Engineer: The target is a BrnT family toxin from Bacillaceae: MFDWDRGNIEHIFQHDISPQEAEEAFYDPDRSIHHAHSGNRKIIGMTEDGRLLAIIYTKREKKIRPITGWDATETERKSYNRKRRQ

The starting minibinder is: NEDLEEDRKLFGGDQPEVRRQVLELRLPRSQSKLRELEAAIARGESSRESRRRQSRLYRAIRRLKAALAAAAGGAAAAQQQ

Here is the predicted structure of the unmutated complex.
């Protein structure tokens, strides 16, 4: 399912996100999926700790390859909360 | 967006029953994390960061409970439609 190697594991940790937290965000059934720049994609999803994360990913050999991420901005959080309250 | 639709299928959770199952797994995990954090705070292991985490967990648990209640009510409403 996920394409983890040393490079993207180290990179995601630099942003204070563990591979497990990134995977939790993908498995949030209320996540949203968006196109991002350069042909990448972005999810907004919540971890089990209640962190709302933005994760940039690509698909590589039919696997999900997380690249980077951050705690959702206020705009992204408002968008996530508004979608769920409908 | 057919390409985004394939990603949604890969991650799962779009089907109401699958979504409910995922939420049912997450709730006790979040509750366990909150209990552990509150035990640490009670032992004097409190900080601004741990209090922020506590608030996040509390809100996440409320969200999970509300989502599970809505999922059960939505299934009943669908049957009545």
């Amino acid at each position: 399912m996920f394409d983890w190697d040393r490079g993207n594991i180290e990179h995601i940790f630099q942003h204070d996100i563990s591979p497990q937290e990134a995977e939790e965000a993908f498995y949030d059934p209320d996540r949203s999926i968006h196109h991002a720049h350069s042909g990448n994609r972005k999810i907004i999803g919540m971890t089990e700790d209640g962190r709302l994360l933005a994760i940039i990913y690509t698909k590589r050999e039919k696997k999900i390859r997380p690249i980077t991420g951050w705690d959702a901005t206020e705009t992204e959080r408002k968008s996530y909360n508004r979608k769920r309250r409908q | 967006n057919e390409d985004l639709e394939e990603d949604r299928k890969l991650f799962g959770g779009d089907q109401p029953e699958v979504r409910r199952q995922v939420l049912e797994l997450r709730l006790p995990r979040s509750q366990s994390k909150l209990r552990e954090l509150e035990a640490a705070i009670a032992r004097g292991e409190s900080s601004r960061e741990s209090r922020r985490r506590q608030s996040r967990l509390y809100r996440a648990i409320r969200r999970l409970k509300a989502a599970l209640a809505a999922a059960a009510g939505g299934a009943a409403a669908a049957q009545q439609q």

Analyst: All structures and binding effects here are computed predictions, not experimental measurements.

Engineer: What's the predicted effect of the binder replacements K9R/L23F/K33R?

Analyst: Positive, and this mutant becomes the template for further replacements. R33 keeps lysine's salt bridges to target E48 and D49 and adds one to E24, suggesting that arginine's broad charged tip suits this acidic patch. F23 rests on target P29 as leucine did, and position 9 has no lasting contact either way. No single replacement can take the credit.

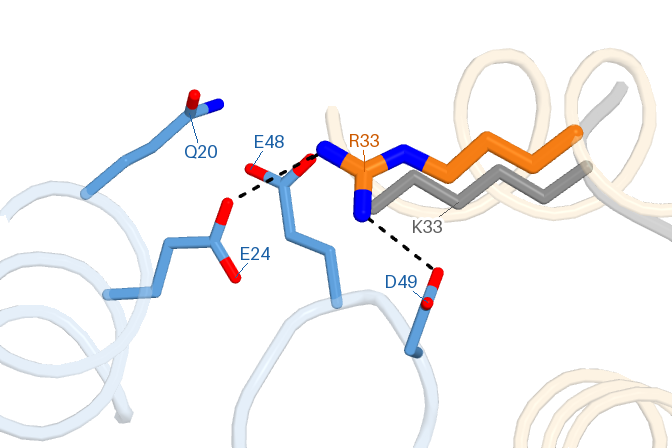
K33R is shown with the old side chain gray, the new one orange, and target Q20, E24, E48 and D49 blue. In every panel, a dashed line is a polar contact in that particular model; the text counts only contacts that most of the models share.

Engineer: How does S30R/R63M alter the interaction?

Analyst: The predicted interaction is greatly diminished. R30 keeps serine's hydrogen bond to the target's E48 backbone and adds T47, while M63 still touches target M46 and R84. However, binder R26 loses its bonds to the target's E24 and M46 backbones, and R33 loses its E24 bridge. The larger residue at 30 may displace its neighbours.

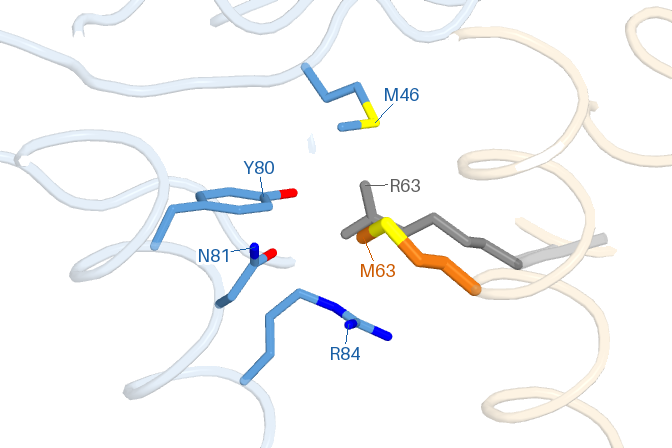
R63M is shown with target M46, Y80, N81 and R84.

Engineer: What's N1S/R33Y likely to do to binding?

Analyst: Likely nothing, so the template stays. Position 1 only grazes target H35 either way. Y33 gives up arginine's salt bridges and lies against target D49, which gains a bridge from binder R56. That may compensate.

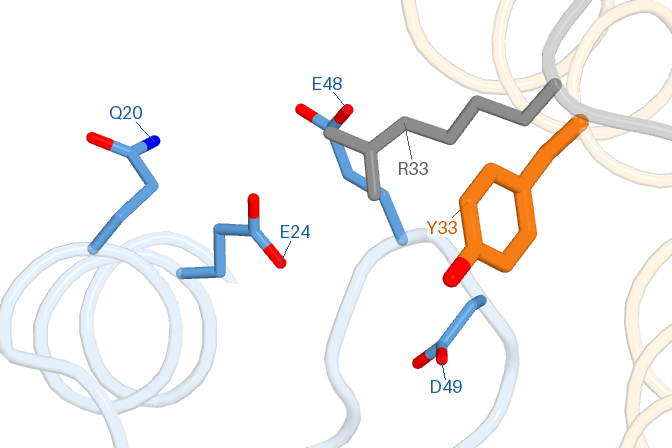
R33Y is shown with target Q20, E24, E48 and D49.

Engineer: Would G13L/D14E tighten or loosen the grip?

Analyst: Tighten it, by prediction, and both replacements join the template. In this binder loop, glycine hardly reached target R31, whereas L13 packs against Y27, P29 and R31. Position 14 loses its faint touch on target P29. Leucine's added nonpolar surface is the likelier cause, though it isn't tested alone.

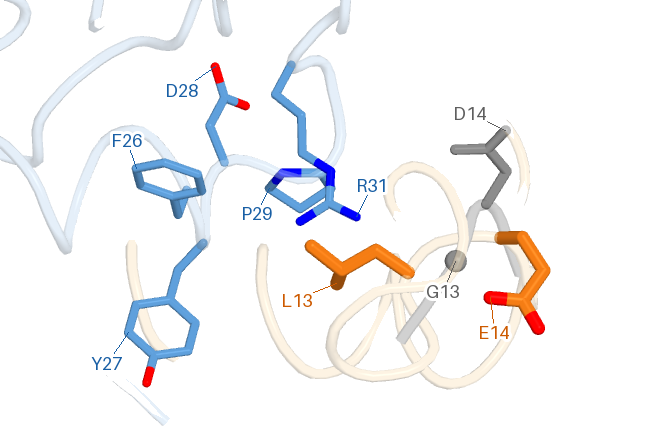
G13L/D14E is shown with target F26, Y27, D28, P29 and R31.

Engineer: Sort L4Y/L10P/R33L: stronger binder, weaker binder, or no change.

Analyst: A much weaker predicted binder. In the first helix, Y4 trades target H35 and R41 for I33. P10 touches target M1 but loses I64 and a backbone hydrogen bond to R31, perhaps because proline constrains the loop. L33 still meets target E48 but cannot form salt bridges.

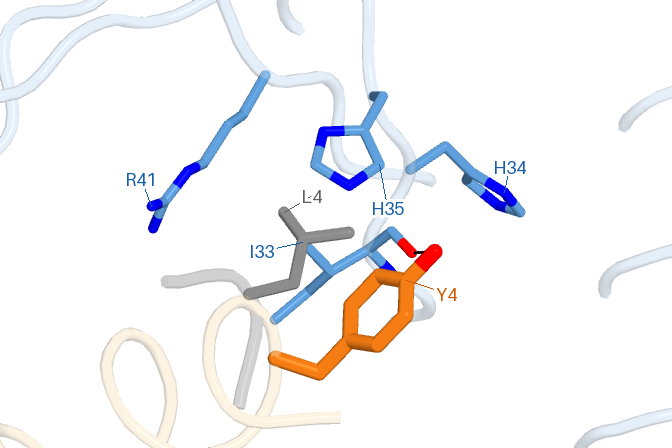
L4Y is shown with target I33, H34, H35 and R41.

Engineer: Does L4M/L13F/R33G compromise recognition of the target?

Analyst: Yes, predicted recognition suffers. M4 and F13 keep the leucines' contacts, adding target I33 and D28 respectively, but G33 lets go of the acidic patch. Unlike the earlier tyrosine, glycine offers no packing in exchange, which may outweigh those additions.

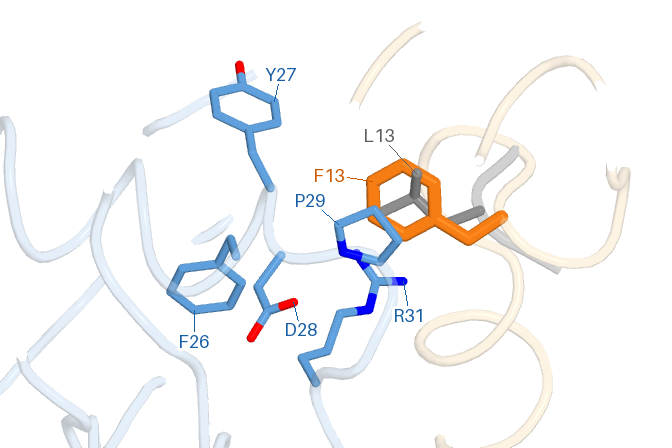
L13F is shown with target F26, Y27, D28, P29 and R31.

Engineer: Briefly, what's the expected effect of F11I/S30L/L64V?

Analyst: Strongly negative. In the template, F11 sits against target M1, F2, F26 and Y27, S30 bonds to the target's E48 backbone, and binder L64 has no stable contact. The mutant can't be placed reliably on the target, so there are no new contacts to explain the drop.

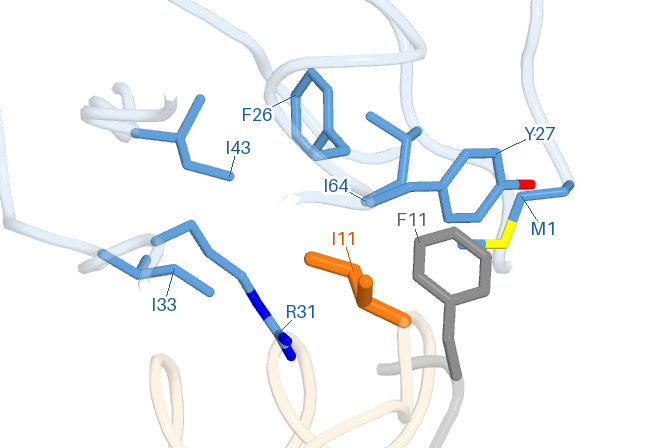
F11I is shown with target M1, F26, Y27, R31, I33, I43 and I64.

Engineer: State how R26Y/R56S alters the interaction.

Analyst: It is predicted to fall sharply, and the binding arrangement is again uncertain. The template's R26 hydrogen-bonds to the target backbone at E24, M46 and T47, while R56 leans on target G50 and R51. Tyrosine probably cannot reproduce arginine's spread of hydrogen bonds, though shortening 56 may also matter.

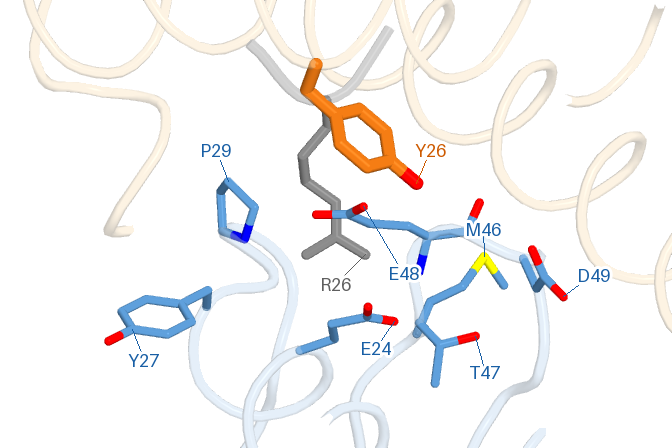
R26Y, laid onto the template's pose, is shown with target E24, Y27, P29, M46, T47, E48 and D49.

Engineer: What's S30L/R33M/R52E likely to do?

Analyst: Likely diminish binding a great deal. L30 and M33 both settle against target D49, giving up serine's backbone bond and arginine's salt bridges. Binder R26 also loses bonds to target M46 and T47, and position 52 stays out of contact. Nonpolar packing seems a poor substitute for this polar network.

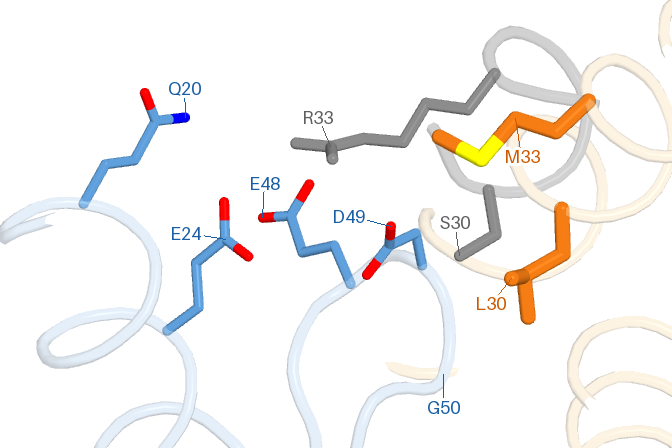
S30L/R33M is shown with target Q20, E24, E48, D49 and G50.

Engineer: Would R29N/L64I tighten or loosen the grip?

Analyst: Tighten it, as modelled, making this the new template. In the second helix, N29 swaps a salt bridge with target E48 for a hydrogen bond and stays packed against it. Binder position 64 has no lasting contact before or after. The contacts don't explain the gain.

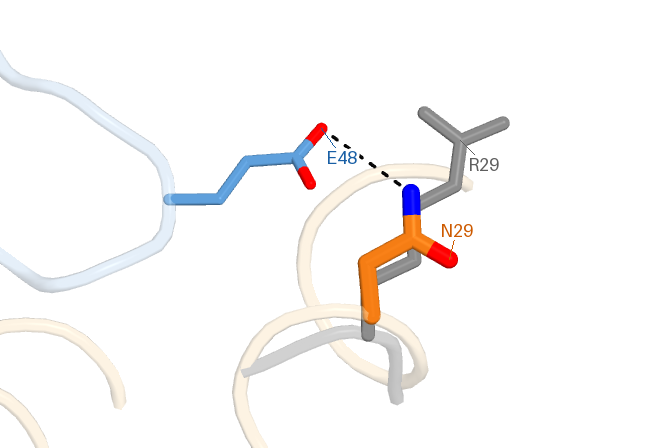
R29N is shown with target E48.

Engineer: Is V22L/F23A a stronger binder, a weaker one, or unchanged?

Analyst: Far weaker, by prediction. Binder V22 and F23 both pressed against target P29, while L22 and A23 only brush it. Binder L4 and D7 also lose packing with target R41. Covering the proline ring may help seat the whole binder.

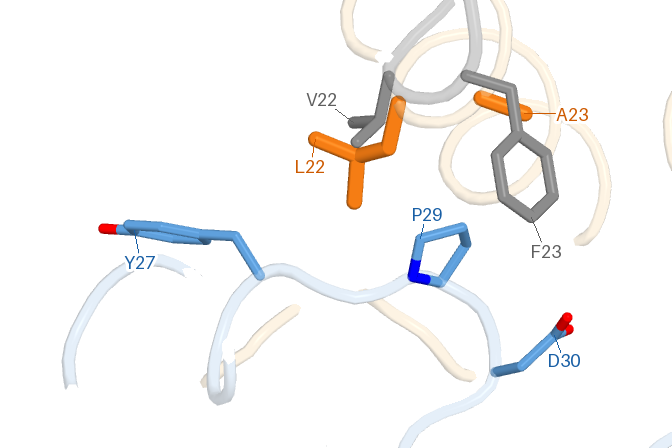
V22L/F23A is shown with target Y27, P29 and D30.

Engineer: Does F11Y/S30V compromise recognition?

Analyst: Yes, severely in the prediction. Y11 retains target M1, F26 and Y27 but loses F2 and I64, so its hydroxyl may fit this nonpolar patch poorly. V30 touches target E48 without serine's hydrogen bond, and binder N29 loses its E48 bond too. Either replacement could be responsible.

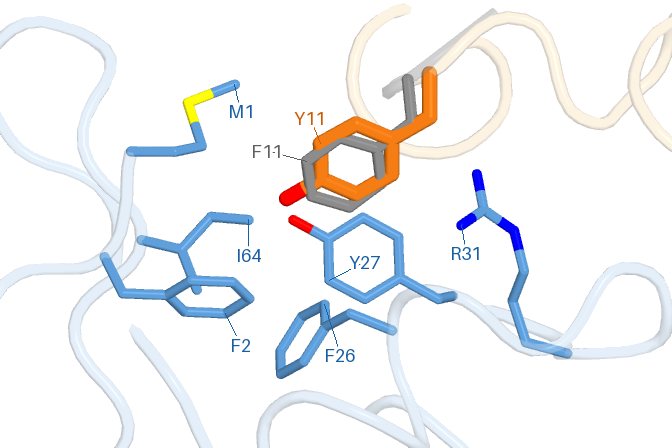
F11Y is shown with target M1, F2, F26, Y27, R31 and I64.

Engineer: What's the computed effect of F11M/R33E, in short?

Analyst: Very negative, with no dependable placement on the target. Methionine removes the ring that met the target's aromatic patch, and glutamate puts a negative charge where arginine paired with target E24, E48 and D49. Repulsion is plausible, but inferred only from the template.

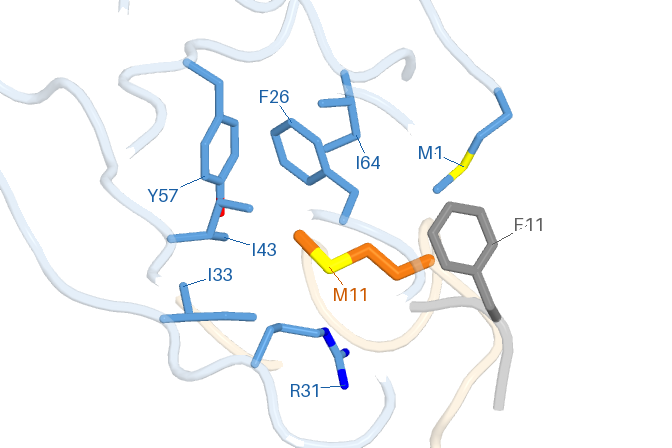
F11M is shown with target M1, F26, R31, I33, I43, Y57 and I64.

Engineer: How does N1D/L4E/S30N change the interaction?

Analyst: The modelled interaction is much diminished. Leucine lay against target H34, H35 and R41, whereas E4 only skims that strand, and binder D7 and R8 lose contacts with target I33. N30 keeps the bond to target E48, and position 1 remains unengaged. Lost nonpolar packing at 4 is a reasonable suspect.

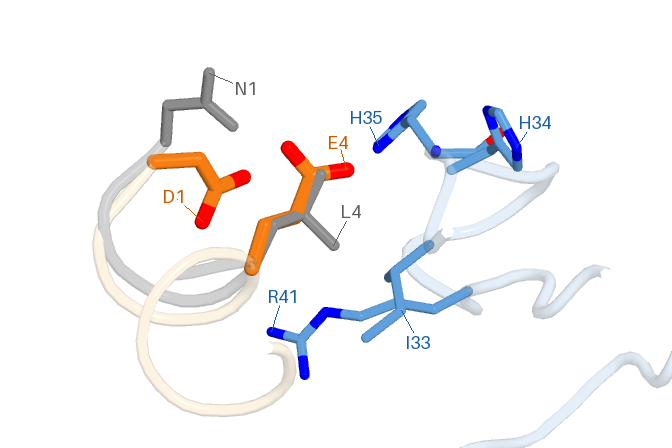
N1D/L4E is shown with target I33, H34, H35 and R41.

Engineer: What's R8K/V22W likely to do to binding?

Analyst: Likely diminish it. K8 keeps its main-chain bond to target R31 but loses arginine's packing and hydrogen bond with I33. W22 moves from target P29 to Y27, perhaps being too bulky for valine's place.

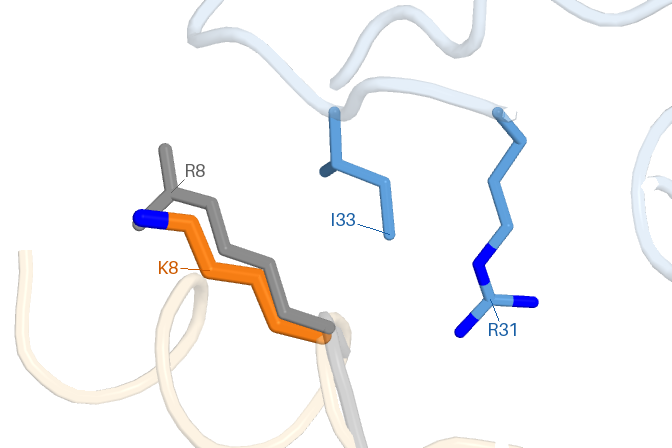
R8K is shown with target R31 and I33.

Engineer: Would D3N/R8L/F23L tighten or loosen the grip?

Analyst: Loosen it greatly, the prediction says. N3 still touches target R41 but loses the salt bridge. L8 keeps packing with target I33 but cannot donate arginine's hydrogen bond to its backbone. L23 still meets target P29, so the polar losses look the likelier cause.

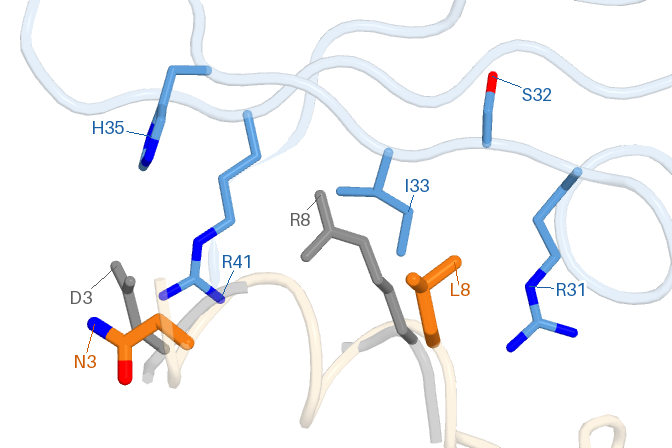
D3N/R8L is shown with target R31, S32, I33, H35 and R41.

Engineer: Sort L4Q/R33A: stronger, weaker, or no change.

Analyst: A weaker predicted binder. Q4 holds target H35 but loses H34 and R41. A33 forfeits the salt bridges and scarcely reaches target D49. Both losses may contribute.

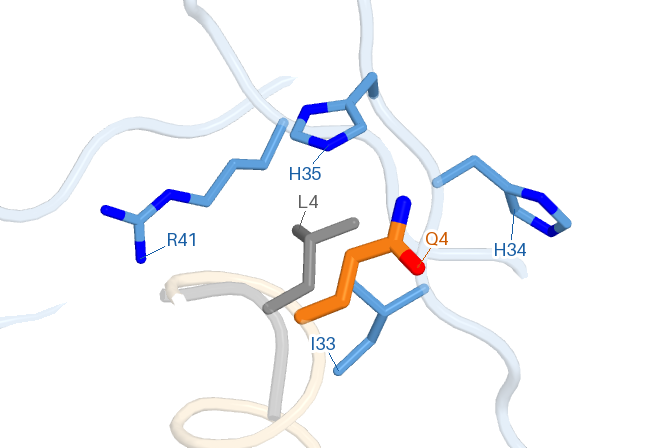
L4Q is shown with target I33, H34, H35 and R41.

Engineer: Does L4I/V22T compromise recognition?

Analyst: No, predicted recognition is about the same, and the template stays. I4 keeps leucine's contacts and adds target I33, while T22 meets target P29 as valine did. Similar size and shape probably preserve the fit.

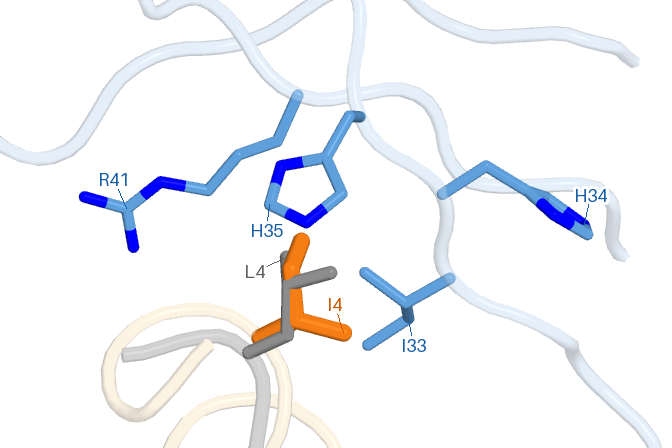
L4I is shown with target I33, H34, H35 and R41.

Engineer: Which design comes out best overall?

Analyst: The one carrying K9R/G13L/D14E/L23F/R29N/K33R/L64I, predicted to bind far better than the start: NEDLEEDRRLFGLEQPEVRRQVFELRLPNSQSRLRELEAAIARGESSRESRRRQSRLYRAIRRIKAALAAAAGGAAAAQQQ

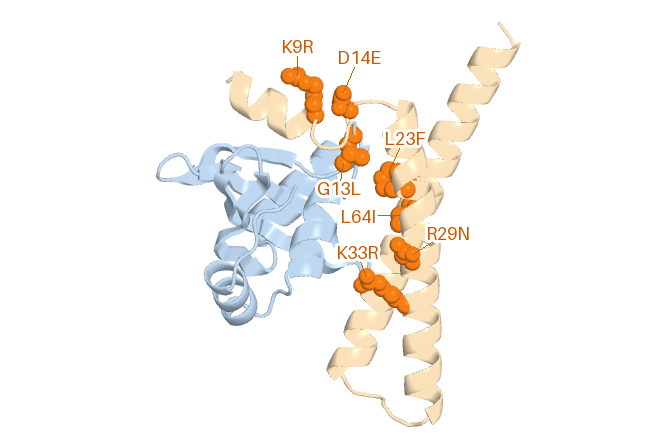
The final complex is shown with the target pale blue, the binder pale orange, and side chains that differ from the start as orange spheres.

Engineer: What does this target want from a binder?

Analyst: The replacements came in groups, so individual preferences are inferences. In the first helix, the predictions favor acidic D3 and D7 facing target R41, leucine or isoleucine at 4 against target H34 and H35, and R8 bonding to the target's I33 backbone. In the loop, they favor phenylalanine at 11 on the target's aromatic patch and leucine at 13 across target Y27, P29 and R31. A compact residue at 22 and phenylalanine at 23 also cover that proline.

Around target E24, E48 and D49, they favor hydrogen-bond donors and positive charge: binder R26, N29, a small S30, R53 and R33, though tyrosine at 33 is tolerated in one mutant. They argue against enlarging 30, placing acidic, aliphatic or tiny residues at 33, making 4 polar, trimming 23 to alanine, and replacing R8, F11 or R26.